The target is an HPt domain-containing protein from Psychrosphaera, possibly a single domain of it, with the sequence: MTIAALQSIDGLDLKTGLTNCMDDEQLYKDVISMFVIQLDQDIPMVRQFYNTQDWIGLGKACHGIKGAAASVGAHIVQDASAELEKAGKENNGDVINSQFEQYIVLLESFKAQISAAI

The starting binder is a nanobody (VHH), numbered sequentially rather than by an antibody scheme: QVQLVESGGGLVQAGGSLRLSCAASRSYLTLLGAGWYRQAPGKQRELVADISSDGIINYADSVKGRFTIARDNAKNTAYLQMNSLKPEDTAVYYCNALLKHLFEFHLWGQGTQVTVSS

Predicted starting complex, target first:
């Protein structure tokens, strides 16, 4: 089954994602493909917020990624997004600077791994 | 696959009318809002009209009074009515829709050609 390839992705809780889709595998495939679409669009936006030091905007963007990650079961992305959301709300550029590059690597990695599996 | 389907383009004489449609390929996706963009050869893609999720409508100055954007919730479809067409309106028209299932995301259509002959 095409969805079985997703089981190999560390930090993706397939059971949670399927439960959110009422155990409908085809729906989950659609929803996780939408998550890829969102990541593809959001990564450049998060970079723009970072490059302009718009910490509030960056935090708002991470809030959206956090919710989508939770829906598909991407707990590692969810947790990392929550940290940057908090740092953005607090206007904490030091935390953001320390985590930004690894956050982007994480998002790109999940985008690539999910795209290859579906 | 999850896609936006655009239709209604074609060839029309100056002064004529066309109606573009934009709908998601899956019935479970709710179309919350949409924008129409156009790109002529050698030019940048430009916003033509959009309708936000709360119903706020914006038009480019070049189309005000000639084009009307609408959303039909019963059909889950966005429309662009283009009247009094001019050769300068010739372009590929793209829909970008805000869609929702579990989370919100934007999706681009593949584009539809509009050609206005003098």
């Amino acid at each position: 089954m095409t969805i079985a390839a997703l089981q190999s992705i560390d930090g993706l809780d397939l059971k949670t994602g399927l439960t959110n889709c009422m155990d409908d595998e085809q729906l989950y495939k659609d929803v996780i493909s939408m998550f890829v679409i969102q990541l593809d669009q959001d990564i450049p936006m998060v970079r723009q917020f970072y490059n302009t030091q718009d910490w509030i905007g960056l935090g708002k963007a991470c809030h959206g990624i956090k919710g989508a990650a939770a829906s598909v079961g991407a707990h590692i992305v969810q947790d990392a997004s929550a940290e940057l959301e908090k740092a953005g709300k607090e206007n904490n550029g030091d935390v953001i600077n320390s985590q930004f590059e690894q956050y982007i690597v994480l998002l790109e990695s999940f985008k690539a791994q999910i795209s290859a599996a579906i | 696959q999850v896609q936006l389907v655009e239709s209604g383009g074609g060839l029309v004489q100056a002064g004529g009318s066309l109606r573009l449609s934009c709908a998601a390929s899956r019935s479970y996706l709710t179309l919350l809002g949409a924008g129409w963009y156009r790109q002529a050869p050698g030019k940048q893609r430009e916003l033509v009209a959009d309708i936000s999720s709360d119903g706020i409508i914006n038009y480019a100055d070049s189309v005000k009074g000639r084009f009307t954007i609408a959303r039909d919730n019963a059909k889950n479809t966005a429309y662009l009515q283009m009247n009094s067409l001019k050769p300068e309106d010739t372009a590929v028209y793209y829909c970008n829709a805000l869609l929702k299932h579990l989370f919100e995301f934007h999706l681009w259509g593949q584009g539809t050609q509009v050609t206005v002959s003098s």

All structures and binding outcomes here are computed predictions, with no affinity measurements behind them.

The first mutant changes H to F at position 106, in the binder's CDR3, and predicted binding is reduced. Both residues hydrogen-bond to target Q41 through their own backbone, so the contacts do not explain the drop. The starting design remains the incumbent, the best design so far.

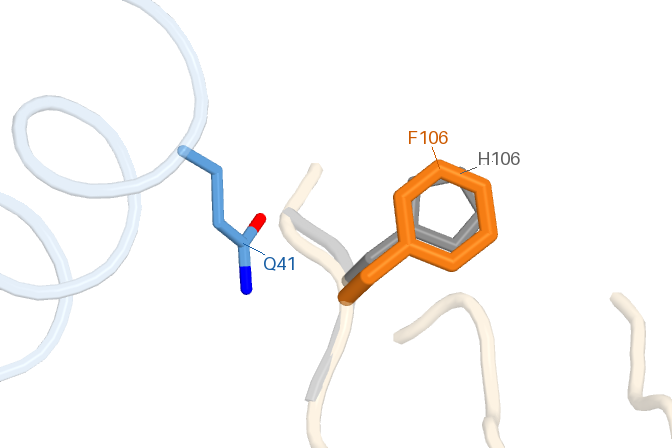
H to F at position 106 is shown with target Q41, the old side chain in gray, the new one in orange and target residues in blue. In every panel, a dashed line is a polar contact in that particular model; the text counts only contacts that most of the models share.

Replacing R to K at position 26, Y to E at position 28 and L to Y at position 102 is predicted to be severely damaging. In the incumbent, R26 and Y28 of CDR1 engage target D30 by a salt bridge and a hydrogen bond, while binder L102 rests on target V31 and S71. The mutant cannot be placed reliably. Repulsion between the new glutamate and D30 may contribute.

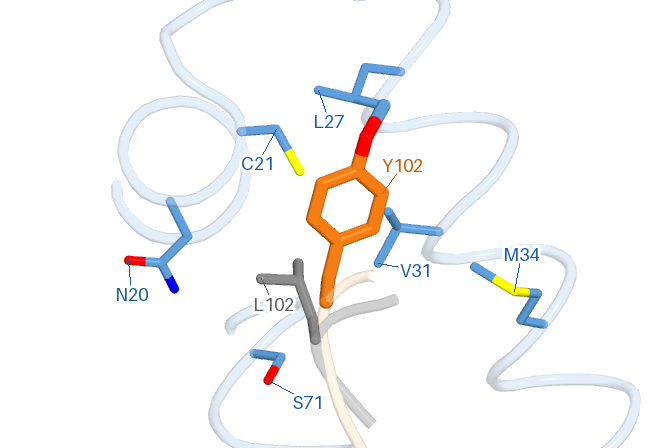
L to Y at position 102 is shown with target N20, C21, V31 and S71.

With L to I at position 29, F to M at position 105 and L to F at position 107, the mutant ranks far lower. Binder L29 and F105 originally lie against target M34, and binder L107 against target I37. No dependable binding mode emerges, although all the new side chains are hydrophobic, so shape may matter as well.

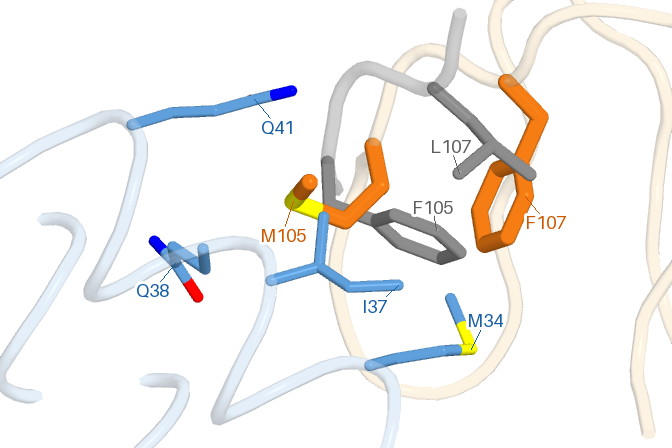
F to M at position 105 and L to F at position 107 are shown with target M34, I37, Q38 and Q41.

For F to Y at position 105 alone, the predicted effect is negative. Binder F105 contacts target M34, whereas the tyrosine mutant has no trustworthy placement. The added hydroxyl may be too bulky or too polar for this site.

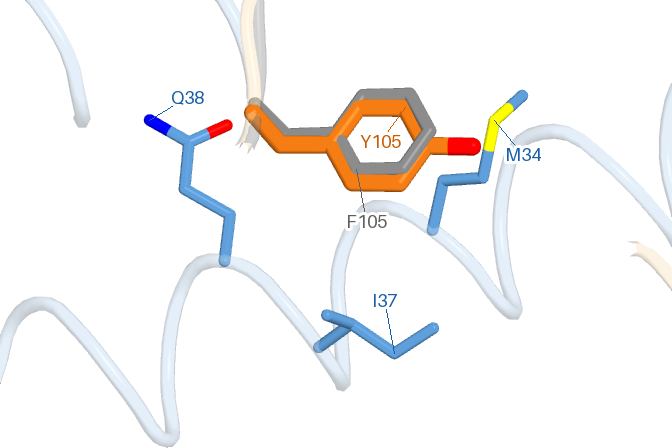
F to Y at position 105 is shown with target M34, I37 and Q38.

Changing E to N at position 104 reduces predicted binding sharply. Binder E104 only grazes target Q38, yet with this shorter, neutral side chain the modelled complex becomes uncertain. So faint a contact does not account for the loss, and an indirect role in shaping CDR3 is possible.

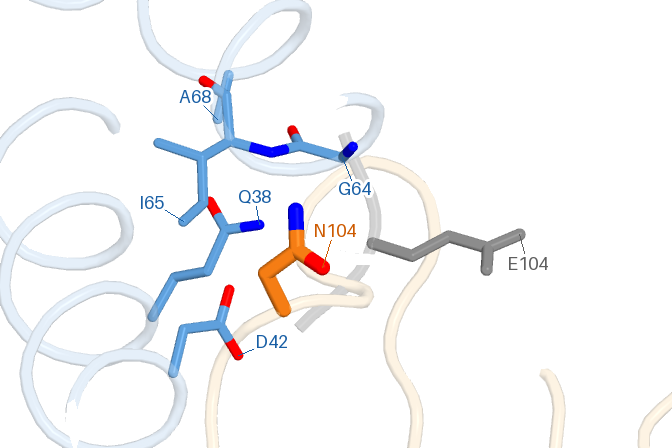
E to N at position 104 is overlaid on the earlier design's pose, with target Q38, D42, G64, I65 and A68.

The mutant with R to H at position 26 ranks much lower. Binder R26 forms a salt bridge with target D30, and the replacement leaves the binder's orientation unresolved. Histidine is shorter and mostly uncharged at neutral pH, so it probably cannot sustain that pairing.

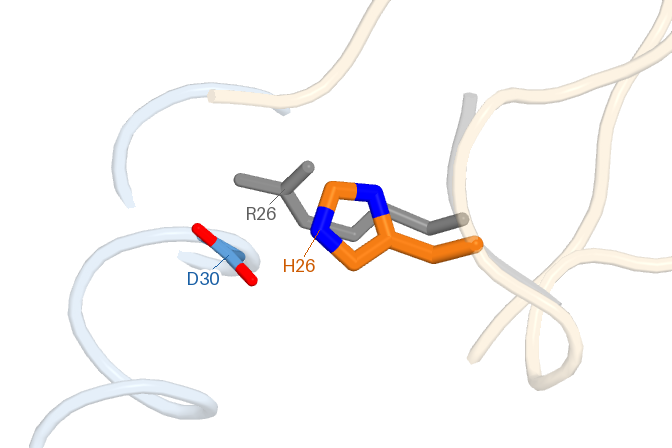
R to H at position 26 is shown with target D30.

Together, L to I at position 31, H to F at position 101 and H to R at position 106 are predicted to be advantageous. Binder H101 only brushes target L27 and V31, whereas F101 settles against both, as suits a nonpolar ring beside aliphatic side chains. Binder position 31 has no persistent target contact before or after, and R106 keeps the backbone hydrogen bond to target Q41. The new packing is a plausible cause, though this mutant does not isolate it. All three replacements pass into the new incumbent.

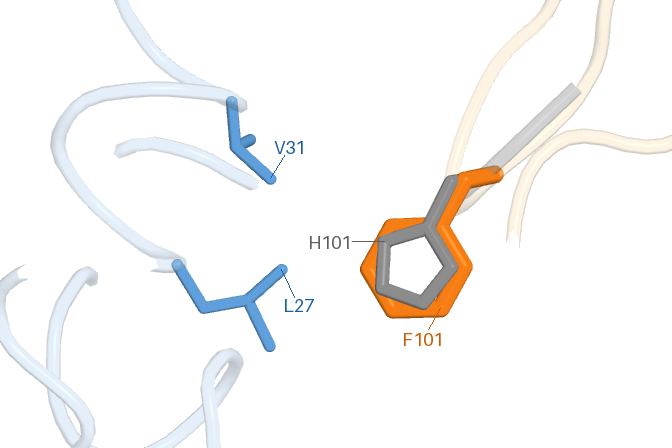
H to F at position 101 is shown with target L27 and V31.

Predicted binding is greatly reduced by R to K at position 26, L to Y at position 102 and R to Q at position 106. Binder K26 retains the salt bridge to target D30, and Q106 the backbone bond to target Q41. Binder Y102 keeps leucine's contacts with target V31 and S71, adds N20 and C21, and hydrogen-bonds to the N20 backbone. Binder F105 also reaches target Q38. These richer contacts leave the loss unexplained, and the incumbent stands.

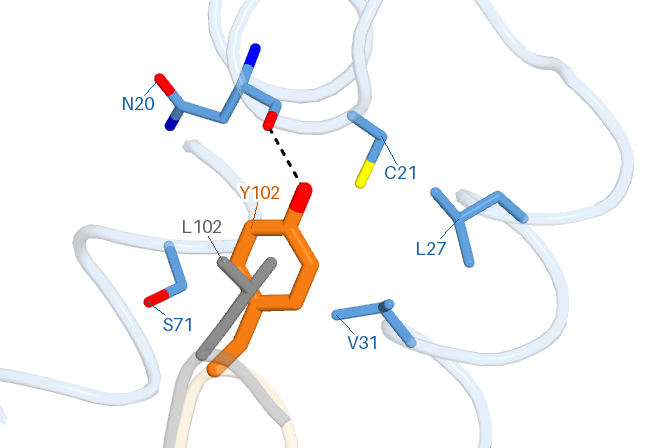
L to Y at position 102 is shown with target N20, C21, L27, V31 and S71.

A mutant combining Y to Q at position 28, L to I at position 29 and F to Y at position 101 has a strongly negative predicted effect. Binder Y28 lies against target L27 and D30 and hydrogen-bonds to D30, but Q28 makes no lasting contact. The binder shifts, and its I29 touches target L27 and D30 as well as M34. Binder Y101 stays on target L27 and V31 and gains a backbone hydrogen bond to S71. Elsewhere, binder F105 picks up target Q38, while R106 loses its bond to target Q41. The new contacts may not compensate for the missing ring at position 28 and the displacement.

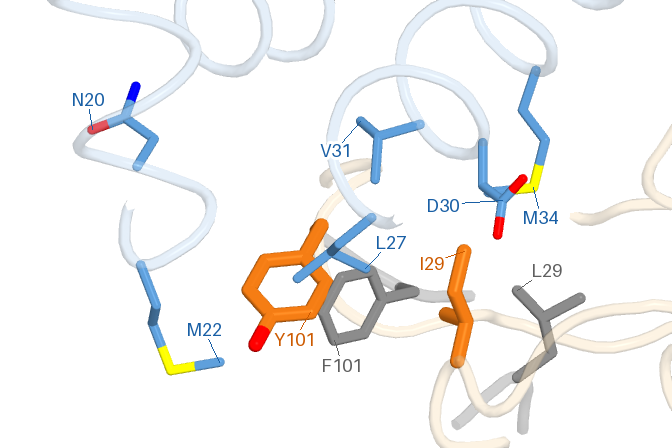
F to Y at position 101 and L to I at position 29 are shown with target N20, M22, L27, D30, V31 and M34.

When the only replacement is F to L at position 105, predicted binding is improved. Phenylalanine here contacts target M34, while leucine also engages I37 and Q38. A compact, branched side chain seems to fit among these helical residues better than a flat ring, consistent with the poorer prediction for tyrosine. The incumbent now carries L105.

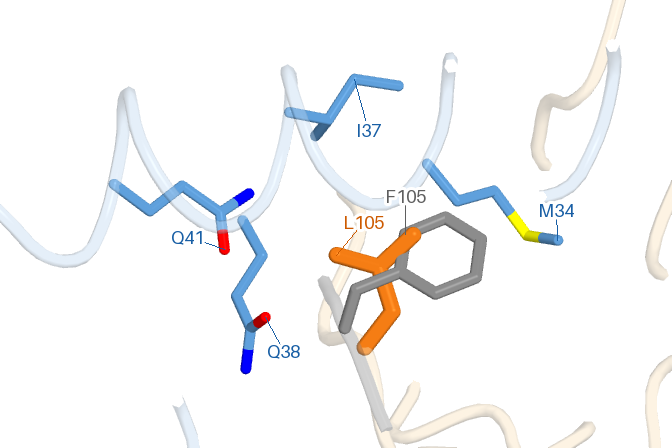
F to L at position 105 is shown with target M34, I37, Q38 and Q41.

The combination of R to H at position 26, L to V at position 29 and L to Q at position 105 ranks far below the incumbent. The original binder residues supply the salt bridge to target D30 and the packing around M34, I37 and Q38, and no reliable complex is obtained without them. Histidine at position 26 was already predicted to be damaging alone, so little can be inferred about the other replacements.

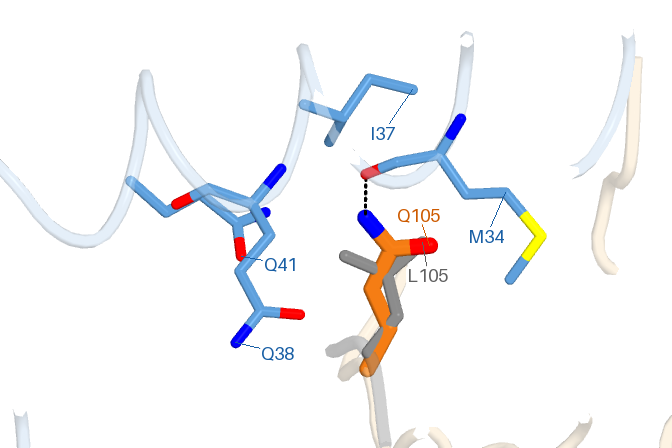
L to Q at position 105 is shown with target M34, I37, Q38 and Q41.

For Y to W at position 28, G to E at position 33 and D to G at position 54, the predicted effect is positive. Binder W28 gives up tyrosine's hydrogen bond to target D30 but extends its contacts from L27 and D30 to V31 and M34. Binder L102 meanwhile loses target V31. Positions 33 in CDR1 and 54 in CDR2 make no consistent target contact in either form. The broad indole may cover this nonpolar patch better, although the other replacements could act indirectly. This mutant becomes the incumbent.

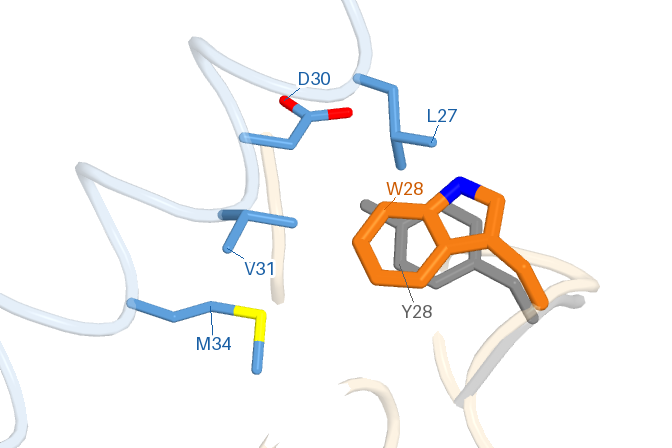
Y to W at position 28 is shown with target L27, D30, V31 and M34.

Introducing F to D at position 101, F to W at position 103 and L to P at position 105 is predicted to be highly damaging. Binder F103 normally nestles among target V31, M34, F35, A68 and S71, with F101 and L105 covering adjacent surface. The mutant's docking is uncertain. A charge against nonpolar residues, an oversized ring and a proline constraining the loop could each contribute.

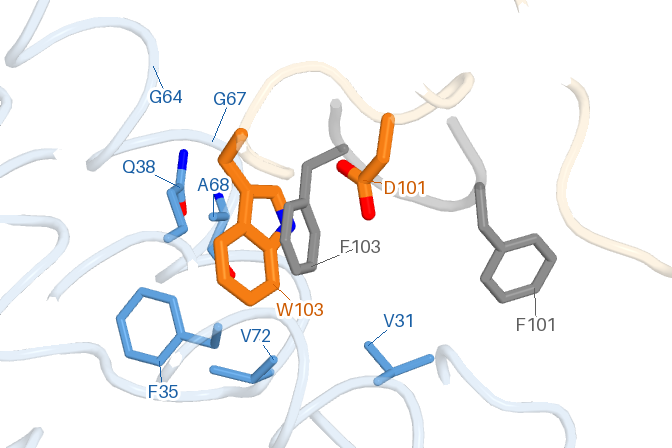
F to W at position 103 and F to D at position 101 are overlaid on the earlier design's pose, with target V31, F35, Q38, A68 and V72.

With F to Y at position 103, the mutant ranks lower. Binder Y103 preserves the contacts with target V31, M34, A68 and S71 and hydrogen-bonds to the backbone of V31 and F35, but loses phenylalanine's packing against F35. Burying a hydroxyl beside a helical backbone, whose polar groups are usually already paired, probably costs more than it returns.

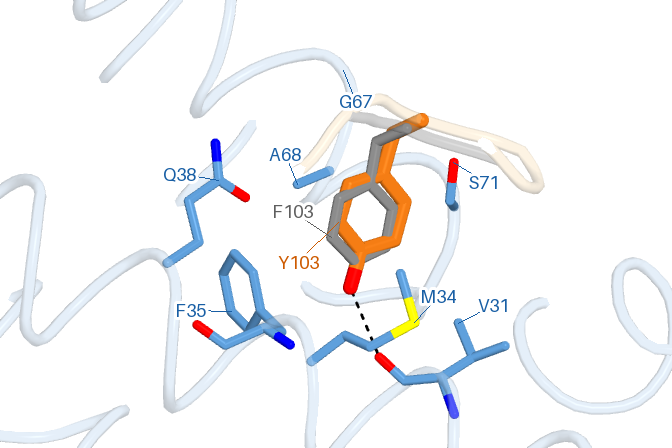
F to Y at position 103 is shown with target V31, M34, F35, A68 and S71.

Predicted binding is much reduced with R to N at position 26, F to M at position 101 and R to N at position 106. The incumbent uses these positions to engage target D30, L27 and V31, and Q41, respectively, while the mutant yields no credible arrangement. Losing the charge that pairs with D30 is a likely factor, though not an isolated one.

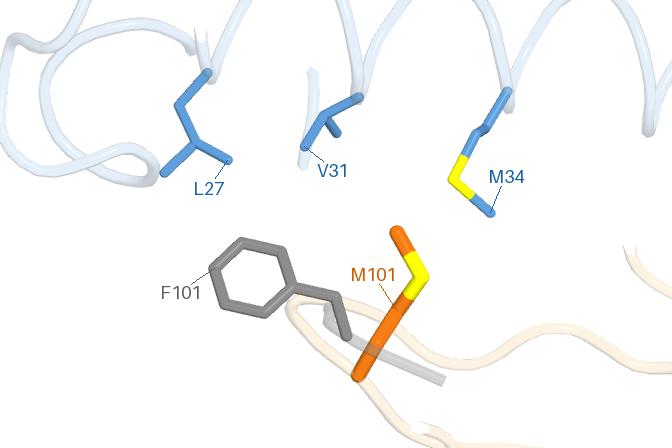
F to M at position 101 is shown with target L27, V31 and M34.

On its own, F to K at position 101 is predicted to be damaging. Binder F101 covers target L27 and V31, but K101 touches only L27. A slender, charged side chain appears to be a poor substitute for a ring on this hydrophobic surface.

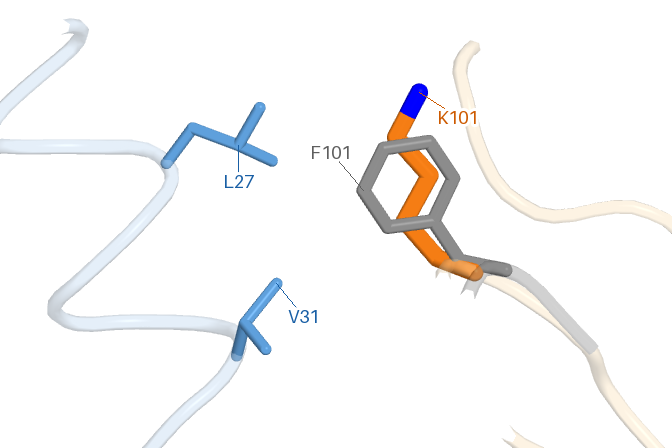
F to K at position 101 is shown with target L27 and V31.

The predicted effect of F to L at position 101 is negative. Leucine keeps target L27 and V31 and adds M34. Binder L102 regains target V31, while binder W28 loses it. Hydrophobicity alone thus seems insufficient here, and the phenyl ring may fit better alongside W28.

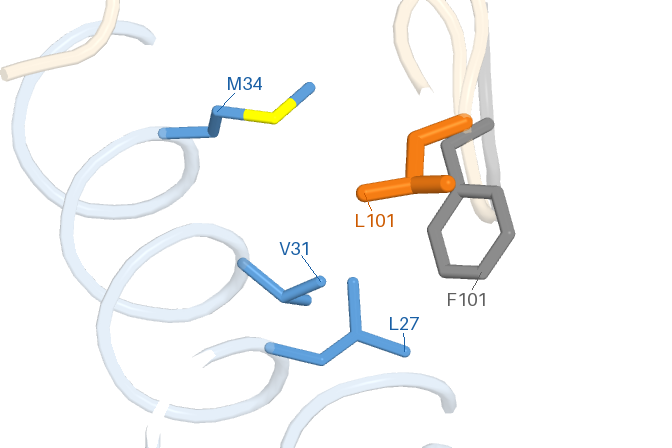
F to L at position 101 is shown with target L27, V31 and M34.

The mutant bearing L to I at position 29, L to I at position 102 and L to R at position 105 ranks far lower. In the incumbent, these leucines meet target M34, then N20 and S71, then M34, I37 and Q38, respectively. The mutant's position on the target is poorly defined. Altered branching or a charge beside M34 and I37 could be responsible.

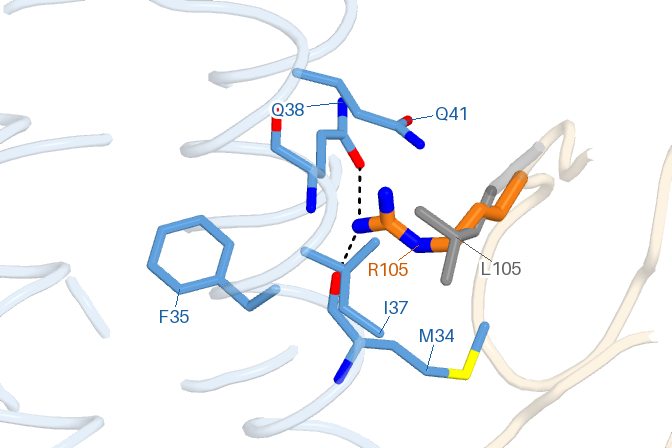
L to R at position 105 is shown with target M34, F35, I37, Q38 and Q41.

The best design overall carries W28, I31, E33, G54, F101, L105 and R106. It ranks far above the start, and its interface is predicted with confidence.

Its sequence is: QVQLVESGGGLVQAGGSLRLSCAASRSWLTILEAGWYRQAPGKQRELVADISSGGIINYADSVKGRFTIARDNAKNTAYLQMNSLKPEDTAVYYCNALLKFLFELRLWGQGTQVTVSS

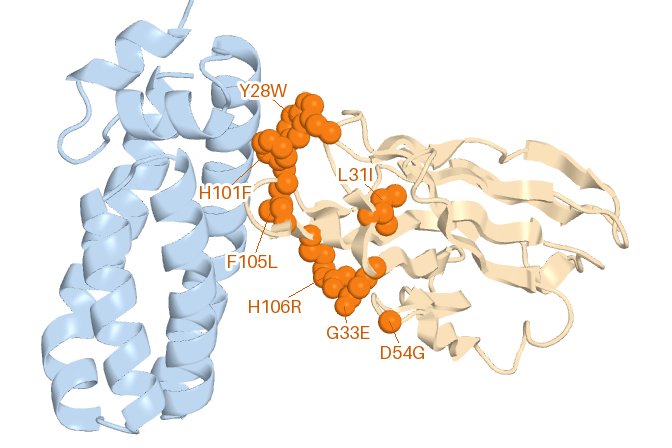
The final complex is shown with the target in pale blue, the binder in pale orange and side chains that differ from the start as orange spheres.

Against this target, the predictions favor close nonpolar packing on the helical surface around L27, V31, M34, F35 and I37. In the binder's CDR3, they favor phenylalanine at position 103 among target V31, M34, F35, A68 and S71, phenylalanine at position 101 over L27 and V31, and leucine at position 105 against M34, I37 and Q38. In CDR1, they favor arginine at position 26 for the salt bridge to target D30 and, with less direct evidence, a large aromatic residue at position 28.

Binder V2 and L29 complete the packing on target M34, L102 rests on target N20 and S71, and R106 holds target Q41 through its backbone, although these side chains were never shown individually to be optimal. Binder E104 is worth keeping despite its marginal contact. The predictions argue against tyrosine at binder positions 103 and 105, lysine or leucine at 101, histidine at 26, asparagine at 104 and phenylalanine at 106. Extra contacts or hydrogen bonds do not by themselves improve predicted binding, which appears to depend more on side chains that match the shape of the nonpolar surface.